Researcher: A glutamine juts from a glycine-rich loop of our target, a heme-binding protein, and an antibody Fv is designed to sit over it.

Target: MSTTIKTLQLADARRIIAAATKKAEEIKQPMCIAVADAGGNLLAFERMENAWMGSIDISQKKAWTSRAFDIETGQLAAHSQSGGQFFGIHASNDGKVMIFAGGIPIKQDDKVIGSIGVSGGSGEQDHSVAEAGAAAF

Starting Fv: VH: EVQLVQSGGGLVQPGRSLRLSCTASGFTFDDYAISWVRQAPGKGLEWVGFIRTKANGGTTEYAASVKGRFTISRDDSKSIAYLQMNSLKTEDTAVYYCTRLMFMFDYWGQGTLVTVSS VL: DVVMTQSPLSLPVTPGEPASISCRSSQSLSTDYYVTSVDWYLQKPGQSPQLLIYLTSNRASGVPDRFSGSGSGTDFTLKISRVEAEDVGVYYCMQLDGDGKYTFGPGTKVDIK

Here is the predicted structure of the unmutated complex.
């Protein structure tokens, strides 16, 4: 027996990225912004001018991580410190698990339907840009 | 249905030992850490410790108040977690809960009373 | 060592009215690496604790939408938009510290007036 899941569509992803981009511009921090669908697959991506090249990969992995565990990457990080139950999780999945802020799951009706991942500044800046994007859904 | 069924409590004198058991059903026991939380009569909740999954090393963490005296273990083949309590003190008197741990304590056993008194 | 406080410690309520419980941590654990969150548990009279809210704002399965959680840093809040008789019990907040230790607040007893 199979089930149905809801997922973000491209139009949703574009709206999310536009809002995240606006926030990144307001704080004057160039970002890479990735939106993943319910399967954790990249749906849309934007690299702002002068955003770090390394943030291309990291933003996408933050989006993936947030959907893979249905948690903000900053919250996952708290459980992944030495002494925490998930210490070492960042070495799993061939290094795809990002344990620092900037990834946020996107929900509809208490179900995760996709995610956003942001990289290019401090953890706080990455998170605030991701929040602005997620709120636009 | 997720269930955690506890056993092994009772009345015991200070300095003695007691072992509590927590039998799990309704989920894949091997995939979850197990934690113990206690509640002294009329008081709040106090975390005791947890044991990681075997995949995450099978290691344990303890609250300072019990470290060195209590040992948490698991038998994945039987889906049972244990709390071995040695050198018991009167301040260890509490209802002991086992709970399933992911990012939070999502399912709790019924609780087992341990009374430590002369 | 993190100390959690709750306010109020006792909260008499009238059914149908809103209720709010505050939880405060002695230290913020938020860094550029991770973000502090709290969980909320309800212990009804004679029962084991049950999860209500996890990771600050997520409702556990089967928890009515009248329950909501919010907060950041050192300050967190549980709100009940319209209290019902079955909401009676002791509400505990809980925080994971940076060393992998869990600390509960002292509890807030919610009773019907």
């Amino acid at each position: 027996m199979s089930t149905t899941i809801k997922t973000l569509q491209l139009a949703d992803a574009r709206r999310i990225i536009a809002a995240a981009t606006k926030k990144a511009e307001e704080i004057k921090q160039p970002m890479c912004i990735a939106v993943a669908d319910a399967g954790g697959n990249l749906l849309a991506f934007e690299r702002m001018e002068n955003a770090w090249m390394g943030s291309i990969d990291i933003s996408q992995k933050k989006a993936w991580t947030s959907r893979a565990f249905d948690i903000e990457t900053g919250q996952l990080a708290a459980h992944s410190q030495s002494g925490g139950q998930f210490f070492g999780i960042h070495a799993s999945n061939d290094g795809k698990v990002m344990i620092f802020a900037g990834g946020i799951p996107i929900k509809q009706d208490d179900k995760v339907i996709g995610s956003i991942g942001v990289s290019g500044g401090s953890g706080e800046q990455d998170h605030s840009v991701a929040e602005a994007g997620a709120a636009a859904f | 249905e997720v269930q955690l069924v506890q056993s092994g409590g009772g009345l015991v004198q200070p300095g003695r030992s007691l072992r509590l058991s927590c039998t799990a059903s309704g989920f894949t026991f091997d995939d979850y850490a197990i934690s113990w939380v206690r509640q002294a009569p009329g008081k709040g909740l106090e975390w005791v410790g947890f044991i990681r999954t075997k995949a995450n090393g099978g290691t344990t963490e303890y609250a300072a108040s019990v470290k060195g005296r209590f040992t948490i273990s698991r038998d994945d083949s039987k889906s049972i977690a244990y709390l071995q309590m040695n050198s018991l003190k009167t301040e260890d008197t509490a209802v002991y809960y086992c709970t399933r741990l992911m990012f939070m304590f999502d399912y709790w056993g019924q609780g087992t009373l341990v009374t430590v008194s002369s | 060592d993190v100390v959690m406080t709750q306010s109020p410690l006792s909260l008499p309520v009238t059914p149908g009215e809103p209720a709010s419980i505050s939880c405060r941590s002695s230290q913020s654990l938020s860094t550029d690496y991770y973000v502090t969150s709290v969980d909320w548990y309800l212990q009804k009279p004679g029962q084991s604790p049950q999860l209500l809210i996890y990771l600050t704002s997520n409702r556990a399965s089967g928890v009515p939408d009248r329950f909501s959680g919010s907060g950041s840093g050192t300050d967190f809040t549980l709100k009940i938009s319209r209290v019902e008789a079955e909401d009676v019990g002791v509400y505990y907040c809980m925080q994971l510290d940076g060393d992998g230790k869990y600390t509960f607040g002292p509890g807030t007893k919610v009773d019907i007036k």

Modeller: That is Q85. The structures and binding effects here all come from prediction, with no laboratory measurement. H: and L: mark the antibody's heavy and light chains, each numbered sequentially; unprefixed residues are the target's. Each variant is compared with the best design so far, the reference.

Researcher: How would M to Y at position H:102, F to S at H:103, Y to R at L:33 and Y to H at L:102 change the interaction?

Modeller: They are predicted to weaken it greatly, and no reliable pose emerges. H:F103 rests against I71, L76, H79 and F86 in the reference. Serine probably cannot cover that largely hydrophobic patch, though the other edits may share the blame.

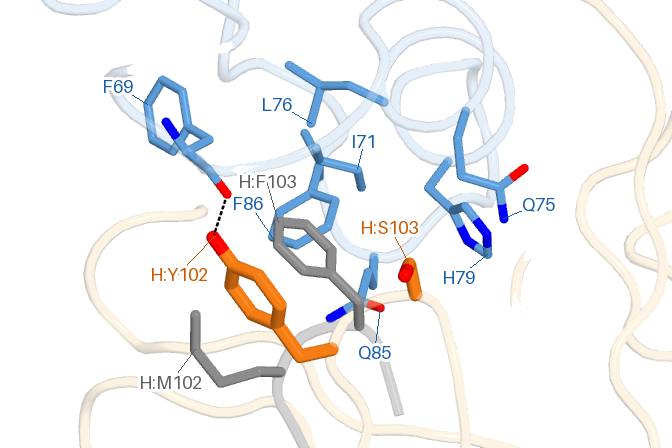
Edits F to S at H:103 and M to Y at H:102 near I71, H79 and F86, with old side chains gray, new ones orange and target residues blue. The close-ups each come from a single predicted structure, whose polar contacts are dashed; the text goes by what most predictions agree on, which may be fewer bonds.

Researcher: Does binding survive N to F at position H:56, F to Y at H:103, V to T at L:35 and D to K at L:99?

Modeller: Yes, and predicted binding improves, so this becomes the reference. H:F56 reaches F86 and I89, where asparagine hardly made contact. H:Y103 keeps a ring against I71, H79 and F86 and adds a hydrogen bond to the F69 backbone. L:T35 retains the backbone bond to G74, and L:K99 stays peripheral. Either aromatic edit could explain the gain.

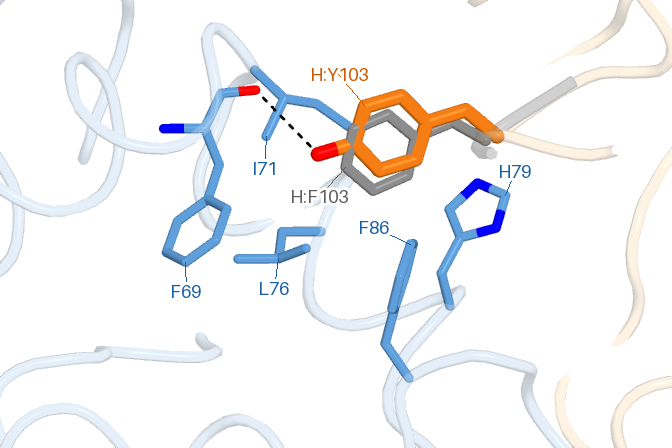
F to Y at H:103, with F69, I71, H79 and F86.

Researcher: What happens if we go with R to K at position H:52 and N to Y at L:58?

Modeller: Predicted binding gets weaker. Arginine's branched tip hydrogen-bonds to the backbones of G83 and G84, while lysine reaches only G84. L:Y58 merely leans on K107, where asparagine made a hydrogen bond. Either loss may matter.

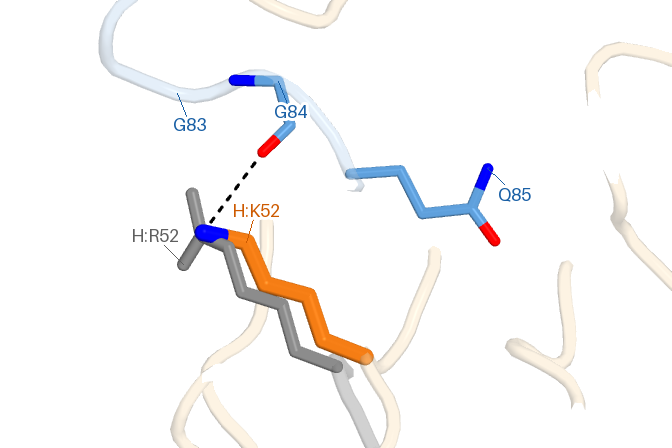
R to K at H:52, with G83, G84 and Q85.

Researcher: Is the variant with Y to T at position H:103 and Y to H at L:34 worth pursuing?

Modeller: No, it is predicted to bind worse. H:T103 still touches H79 but gives up I71, F86 and the F69 bond. L:H34 keeps the contacts with A77, A78 and Q81 and adds G74, so I suspect the missing heavy-chain ring.

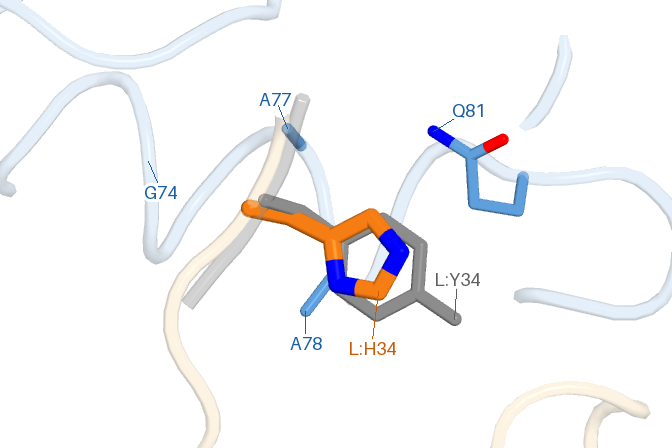
Y to H at L:34, with A77, A78 and Q81.

Researcher: A to G at position H:33 and F to W at H:50: keep or toss?

Modeller: Toss; modelled binding worsens. H:G33 loses alanine's contact with Q85. H:W50 covers G84 and Q85, but H:R52 trades its G83 backbone bond for one to F87, and H:E61 leaves G83. The larger ring may disturb how the loop sits.

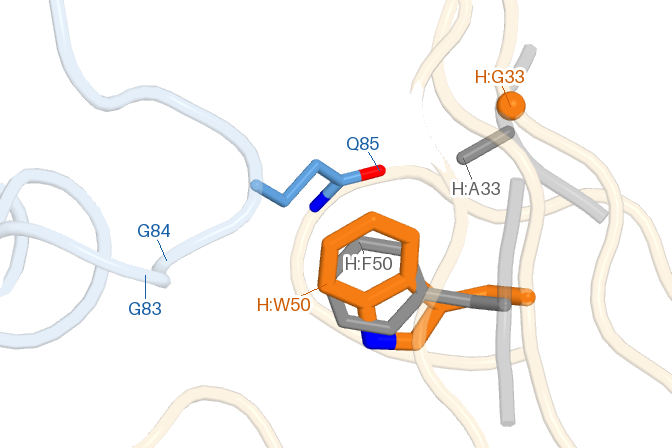
F to W at H:50 and A to G at H:33, with G83, G84 and Q85.

Researcher: How would L to I at position L:96 and G to L at L:98 change the interaction?

Modeller: They are expected to strengthen it, and both enter the reference. L:I96 adds A78 to the existing H79 contact, and L:Y34 gains a hydrogen bond to Q81. L:L98, like glycine, only grazes Q81 and S82. A snugger fit along the helix is plausible, but neither edit appears alone.

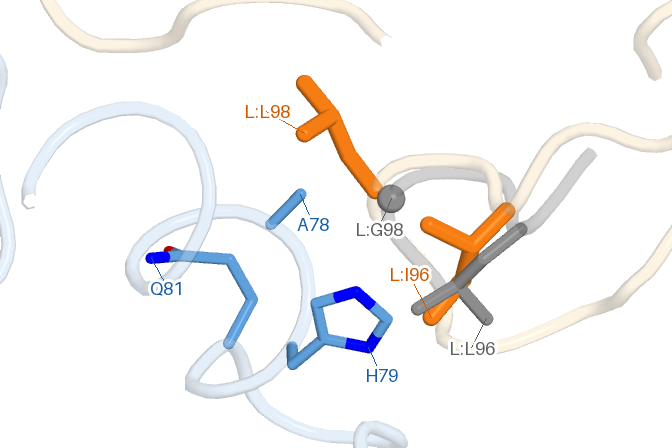
L to I at L:96 and G to L at L:98, with A78, H79 and Q81.

Researcher: Does binding survive F to S at position H:50, Y to E at L:33, T to E at L:35 and L to I at L:55?

Modeller: No, predicted binding falls sharply, leaving no trustworthy pose. The variant removes the H:F50 ring from G84 and Q85 and the L:Y33 ring from F100. It also puts a charge at L:35, close against G74. Any of these could be costly.

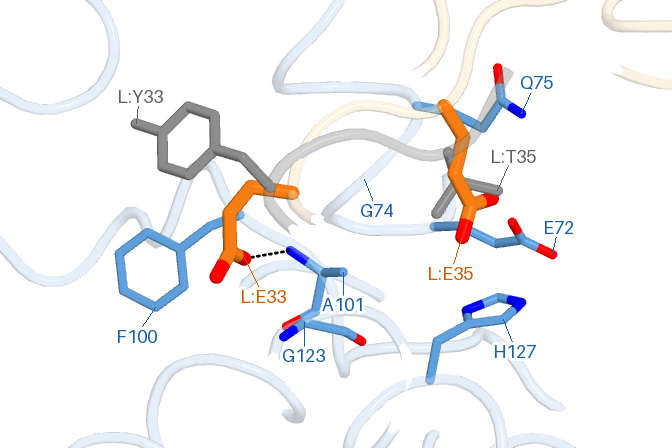
T to E at L:35 and Y to E at L:33, with G74, F100 and A101.

Researcher: What happens with R to E at position H:52, T to S at L:35, S to F at L:37 and L to F at L:55?

Modeller: Binding gets much weaker in the prediction. Glutamate cannot donate arginine's hydrogen bonds to G83 and G84, and L:N58 loses its K107 bond. L:S35 and L:F55 keep their main partners, while L:F37 adds A78 and H79. The extra contact evidently does not compensate.

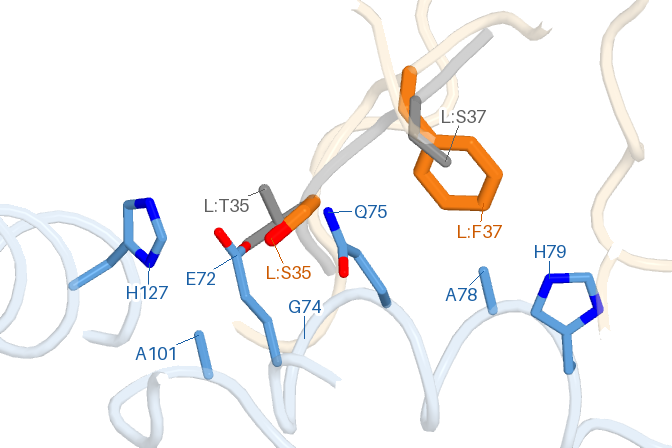
T to S at L:35 and S to F at L:37, with G74, Q75, A78 and H79.

Researcher: Is the variant with L to T at position L:55 and I to K at L:96 worth pursuing?

Modeller: No, its computed binding is far worse. L:T55 loses leucine's contact with I71. L:K96 hydrogen-bonds to the A78 backbone but brings a charge where isoleucine packed. The L:T35 bond to G74 and the L:N58 bond to K107 vanish too, suggesting the light chain shifts despite new bonds to Q75.

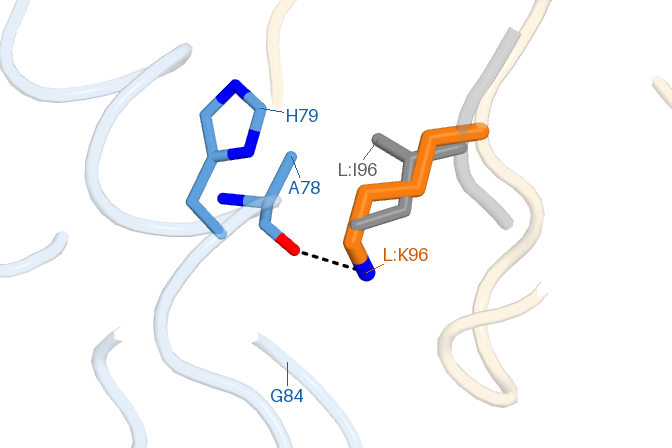
I to K at L:96, with A78 and H79.

Researcher: L to N at position H:101 and L to S at L:98: keep or toss?

Modeller: Toss; predicted binding worsens. H:N101 replaces leucine's packing on Q85 with a hydrogen bond, L:S98 stays marginal, and L:Y34 loses its Q81 bond. A new hydrogen bond may merely replace one to water, but these contacts do not settle the cause.

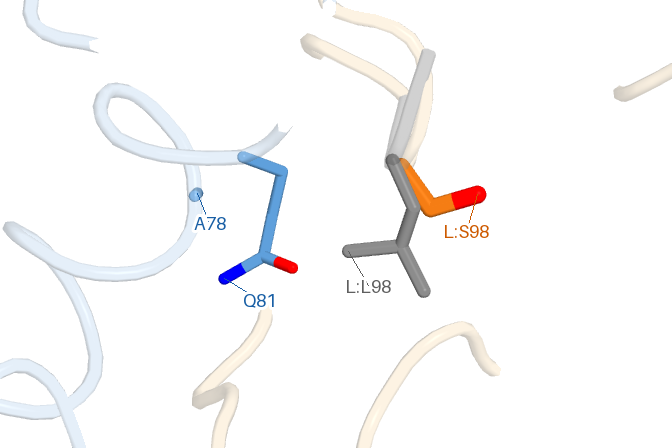
L to S at L:98, with A78 and Q81.

Researcher: How would R to K at position H:52, L to I at L:55, N to D at L:58 and L to I at L:98 change the interaction?

Modeller: They should weaken it, according to the model. L:D58 forms a salt bridge with K107, L:I55 keeps I71 and Q75, and L:I98 remains at the fringe. However, H:K52 again misses G83, and the Q81 bond from L:Y34 goes. The salt bridge seems insufficient to offset the rest.

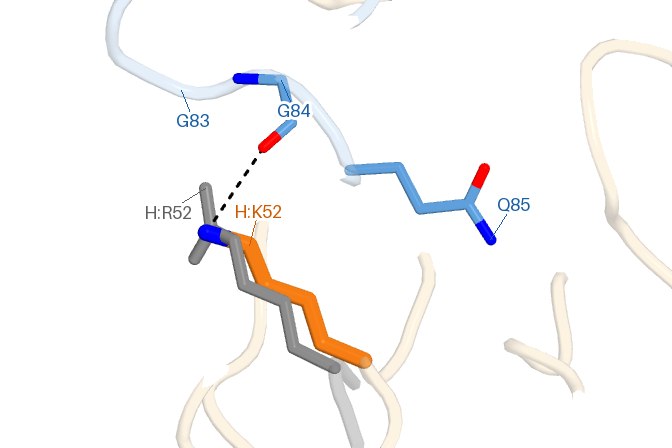
R to K at H:52, with G83, G84 and Q85.

Researcher: Does binding survive R to N at position H:52 and G to H at L:100?

Modeller: Not intact; it is predicted to weaken. The shorter H:N52 bonds to the Q85 backbone instead of G83 and G84, and H:F50 slips off G84. L:H100 finds no lasting partner. New backbone bonds to Q85 from H:L101 and H:Y103 apparently cannot replace the hold on the glycines.

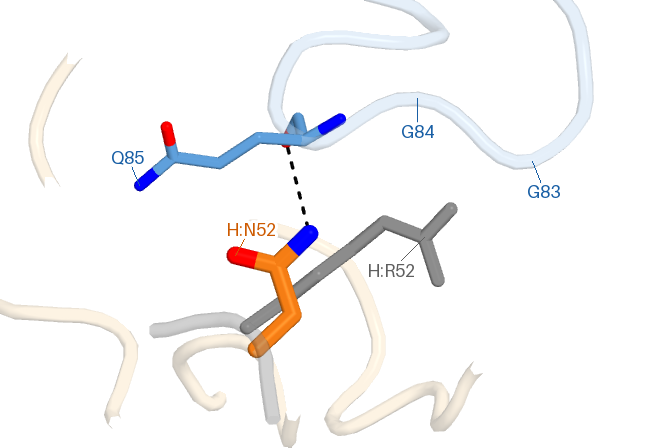
R to N at H:52, with G83, G84 and Q85.

Researcher: What happens with R to T at position H:52, S to G at L:37, Y to W at L:54 and L to R at L:98?

Modeller: Modelled binding drops steeply. H:T52 touches Q85 but bonds to neither glycine, L:G37 loses serine's contact with Q75, and L:Y34 loses its Q81 bond. L:W54 and L:R98 only brush the target, offering little in return.

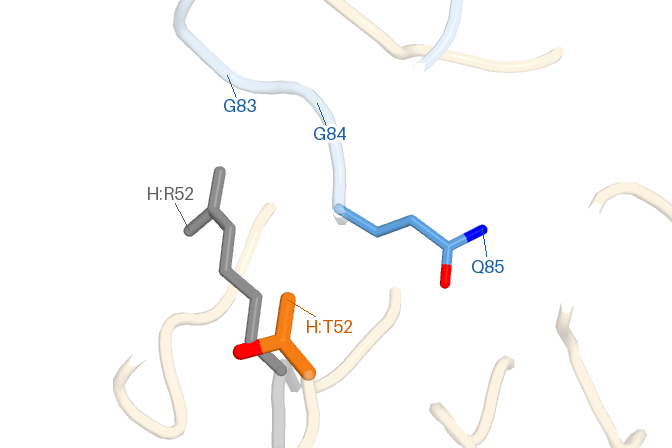
R to T at H:52, with G83, G84 and Q85.

Researcher: Is the variant with L to V at position H:101 and Y to I at L:34 worth pursuing?

Modeller: Yes, it is predicted to bind better and becomes the reference. L:I34 still covers A77, A78 and Q81, without tyrosine's hydrogen bond, and H:V101 largely withdraws from Q85. Meanwhile, the H:M102 backbone bonds to Q85 and L:D32 bonds to the E124 backbone. Smaller side chains may let those neighbours settle. The gain also cautions against blaming earlier losses on the Q81 bond.

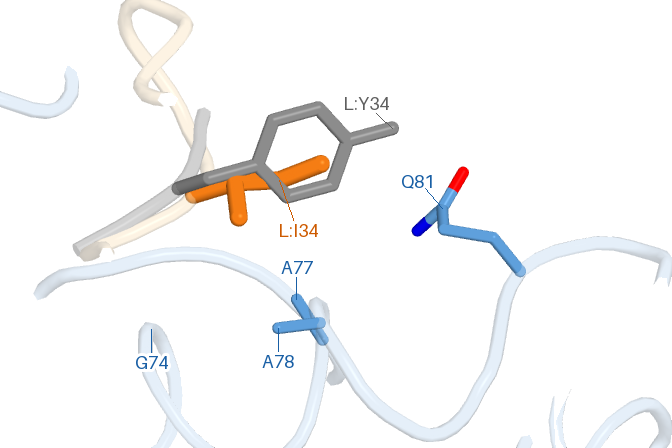
Y to I at L:34, with A77, A78 and Q81.

Researcher: F to V at position H:50 and Y to P at H:103: keep or toss?

Modeller: Toss; predicted binding is far worse, with no dependable pose. The edits strip the rings from Q85 and from the I71, H79 and F86 patch. Proline also cannot supply tyrosine's bond to F69 and may distort CDR-H3.

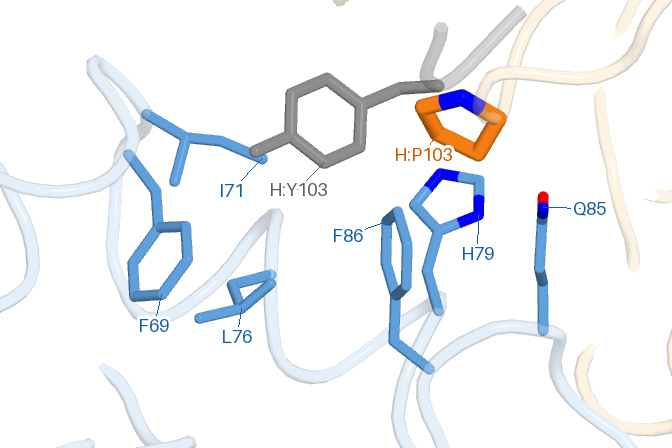
Y to P at H:103, with F69, I71, H79 and F86.

Researcher: How would R to K at position H:52, I to T at L:96, D to E at L:97 and Y to F at L:102 change the interaction?

Modeller: They are predicted to weaken it. H:K52 once more lacks the G83 bond, and H:M102 loses its Q85 bond. L:T96 keeps H79, but L:E97 and L:F102 lose their faint contacts. A salt bridge from L:R59 to D110 does not rescue the variant.

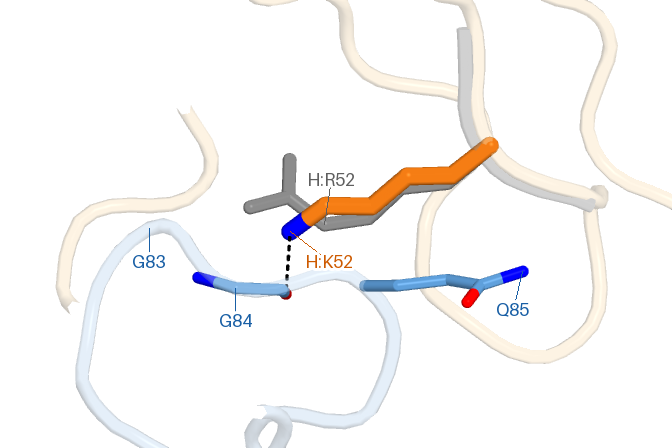
R to K at H:52, with G83, G84 and Q85.

Researcher: Which design is best overall?

Modeller: The reference carrying H:V101 and L:I34. It is predicted to bind far better than the start, with a confidently modelled interface.

Final Fv: VH: EVQLVQSGGGLVQPGRSLRLSCTASGFTFDDYAISWVRQAPGKGLEWVGFIRTKAFGGTTEYAASVKGRFTISRDDSKSIAYLQMNSLKTEDTAVYYCTRVMYMFDYWGQGTLVTVSS VL: DVVMTQSPLSLPVTPGEPASISCRSSQSLSTDYITTSVDWYLQKPGQSPQLLIYLTSNRASGVPDRFSGSGSGTDFTLKISRVEAEDVGVYYCMQIDLKGKYTFGPGTKVDIK

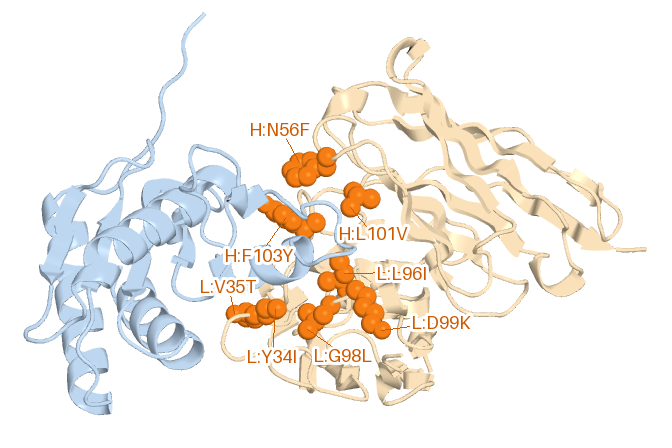
The whole final complex, with the target pale blue, the binder pale orange and side chains that differ from the start as orange spheres.

Researcher: So what does this target want?

Modeller: The predictions favor arginine at H:52, donating hydrogen bonds to the G83 and G84 backbones. Every variant replacing it fares worse, although none changes it alone. Around Q85, they favor phenylalanine at H:50 and a backbone bond from H:102. The neighbouring hydrophobic surface suits rings: H:F56 on F86 and I89, and H:Y103 on I71, H79 and F86, with its bond to F69.

On the light chain, they favor aliphatic side chains along the target's helix: L:I34 at A77 and A78, L:L55 at I71 and Q75, and L:I96 at H79. Backbone bonds from L:D32 to E124, L:Y33 to A101 and L:T35 to G74 complete the interface, along with the L:N58 hydrogen bond to K107.

They argue against removing the heavy-chain rings, putting charges into closely packed positions, or giving up the hold on the glycines for extra contacts elsewhere.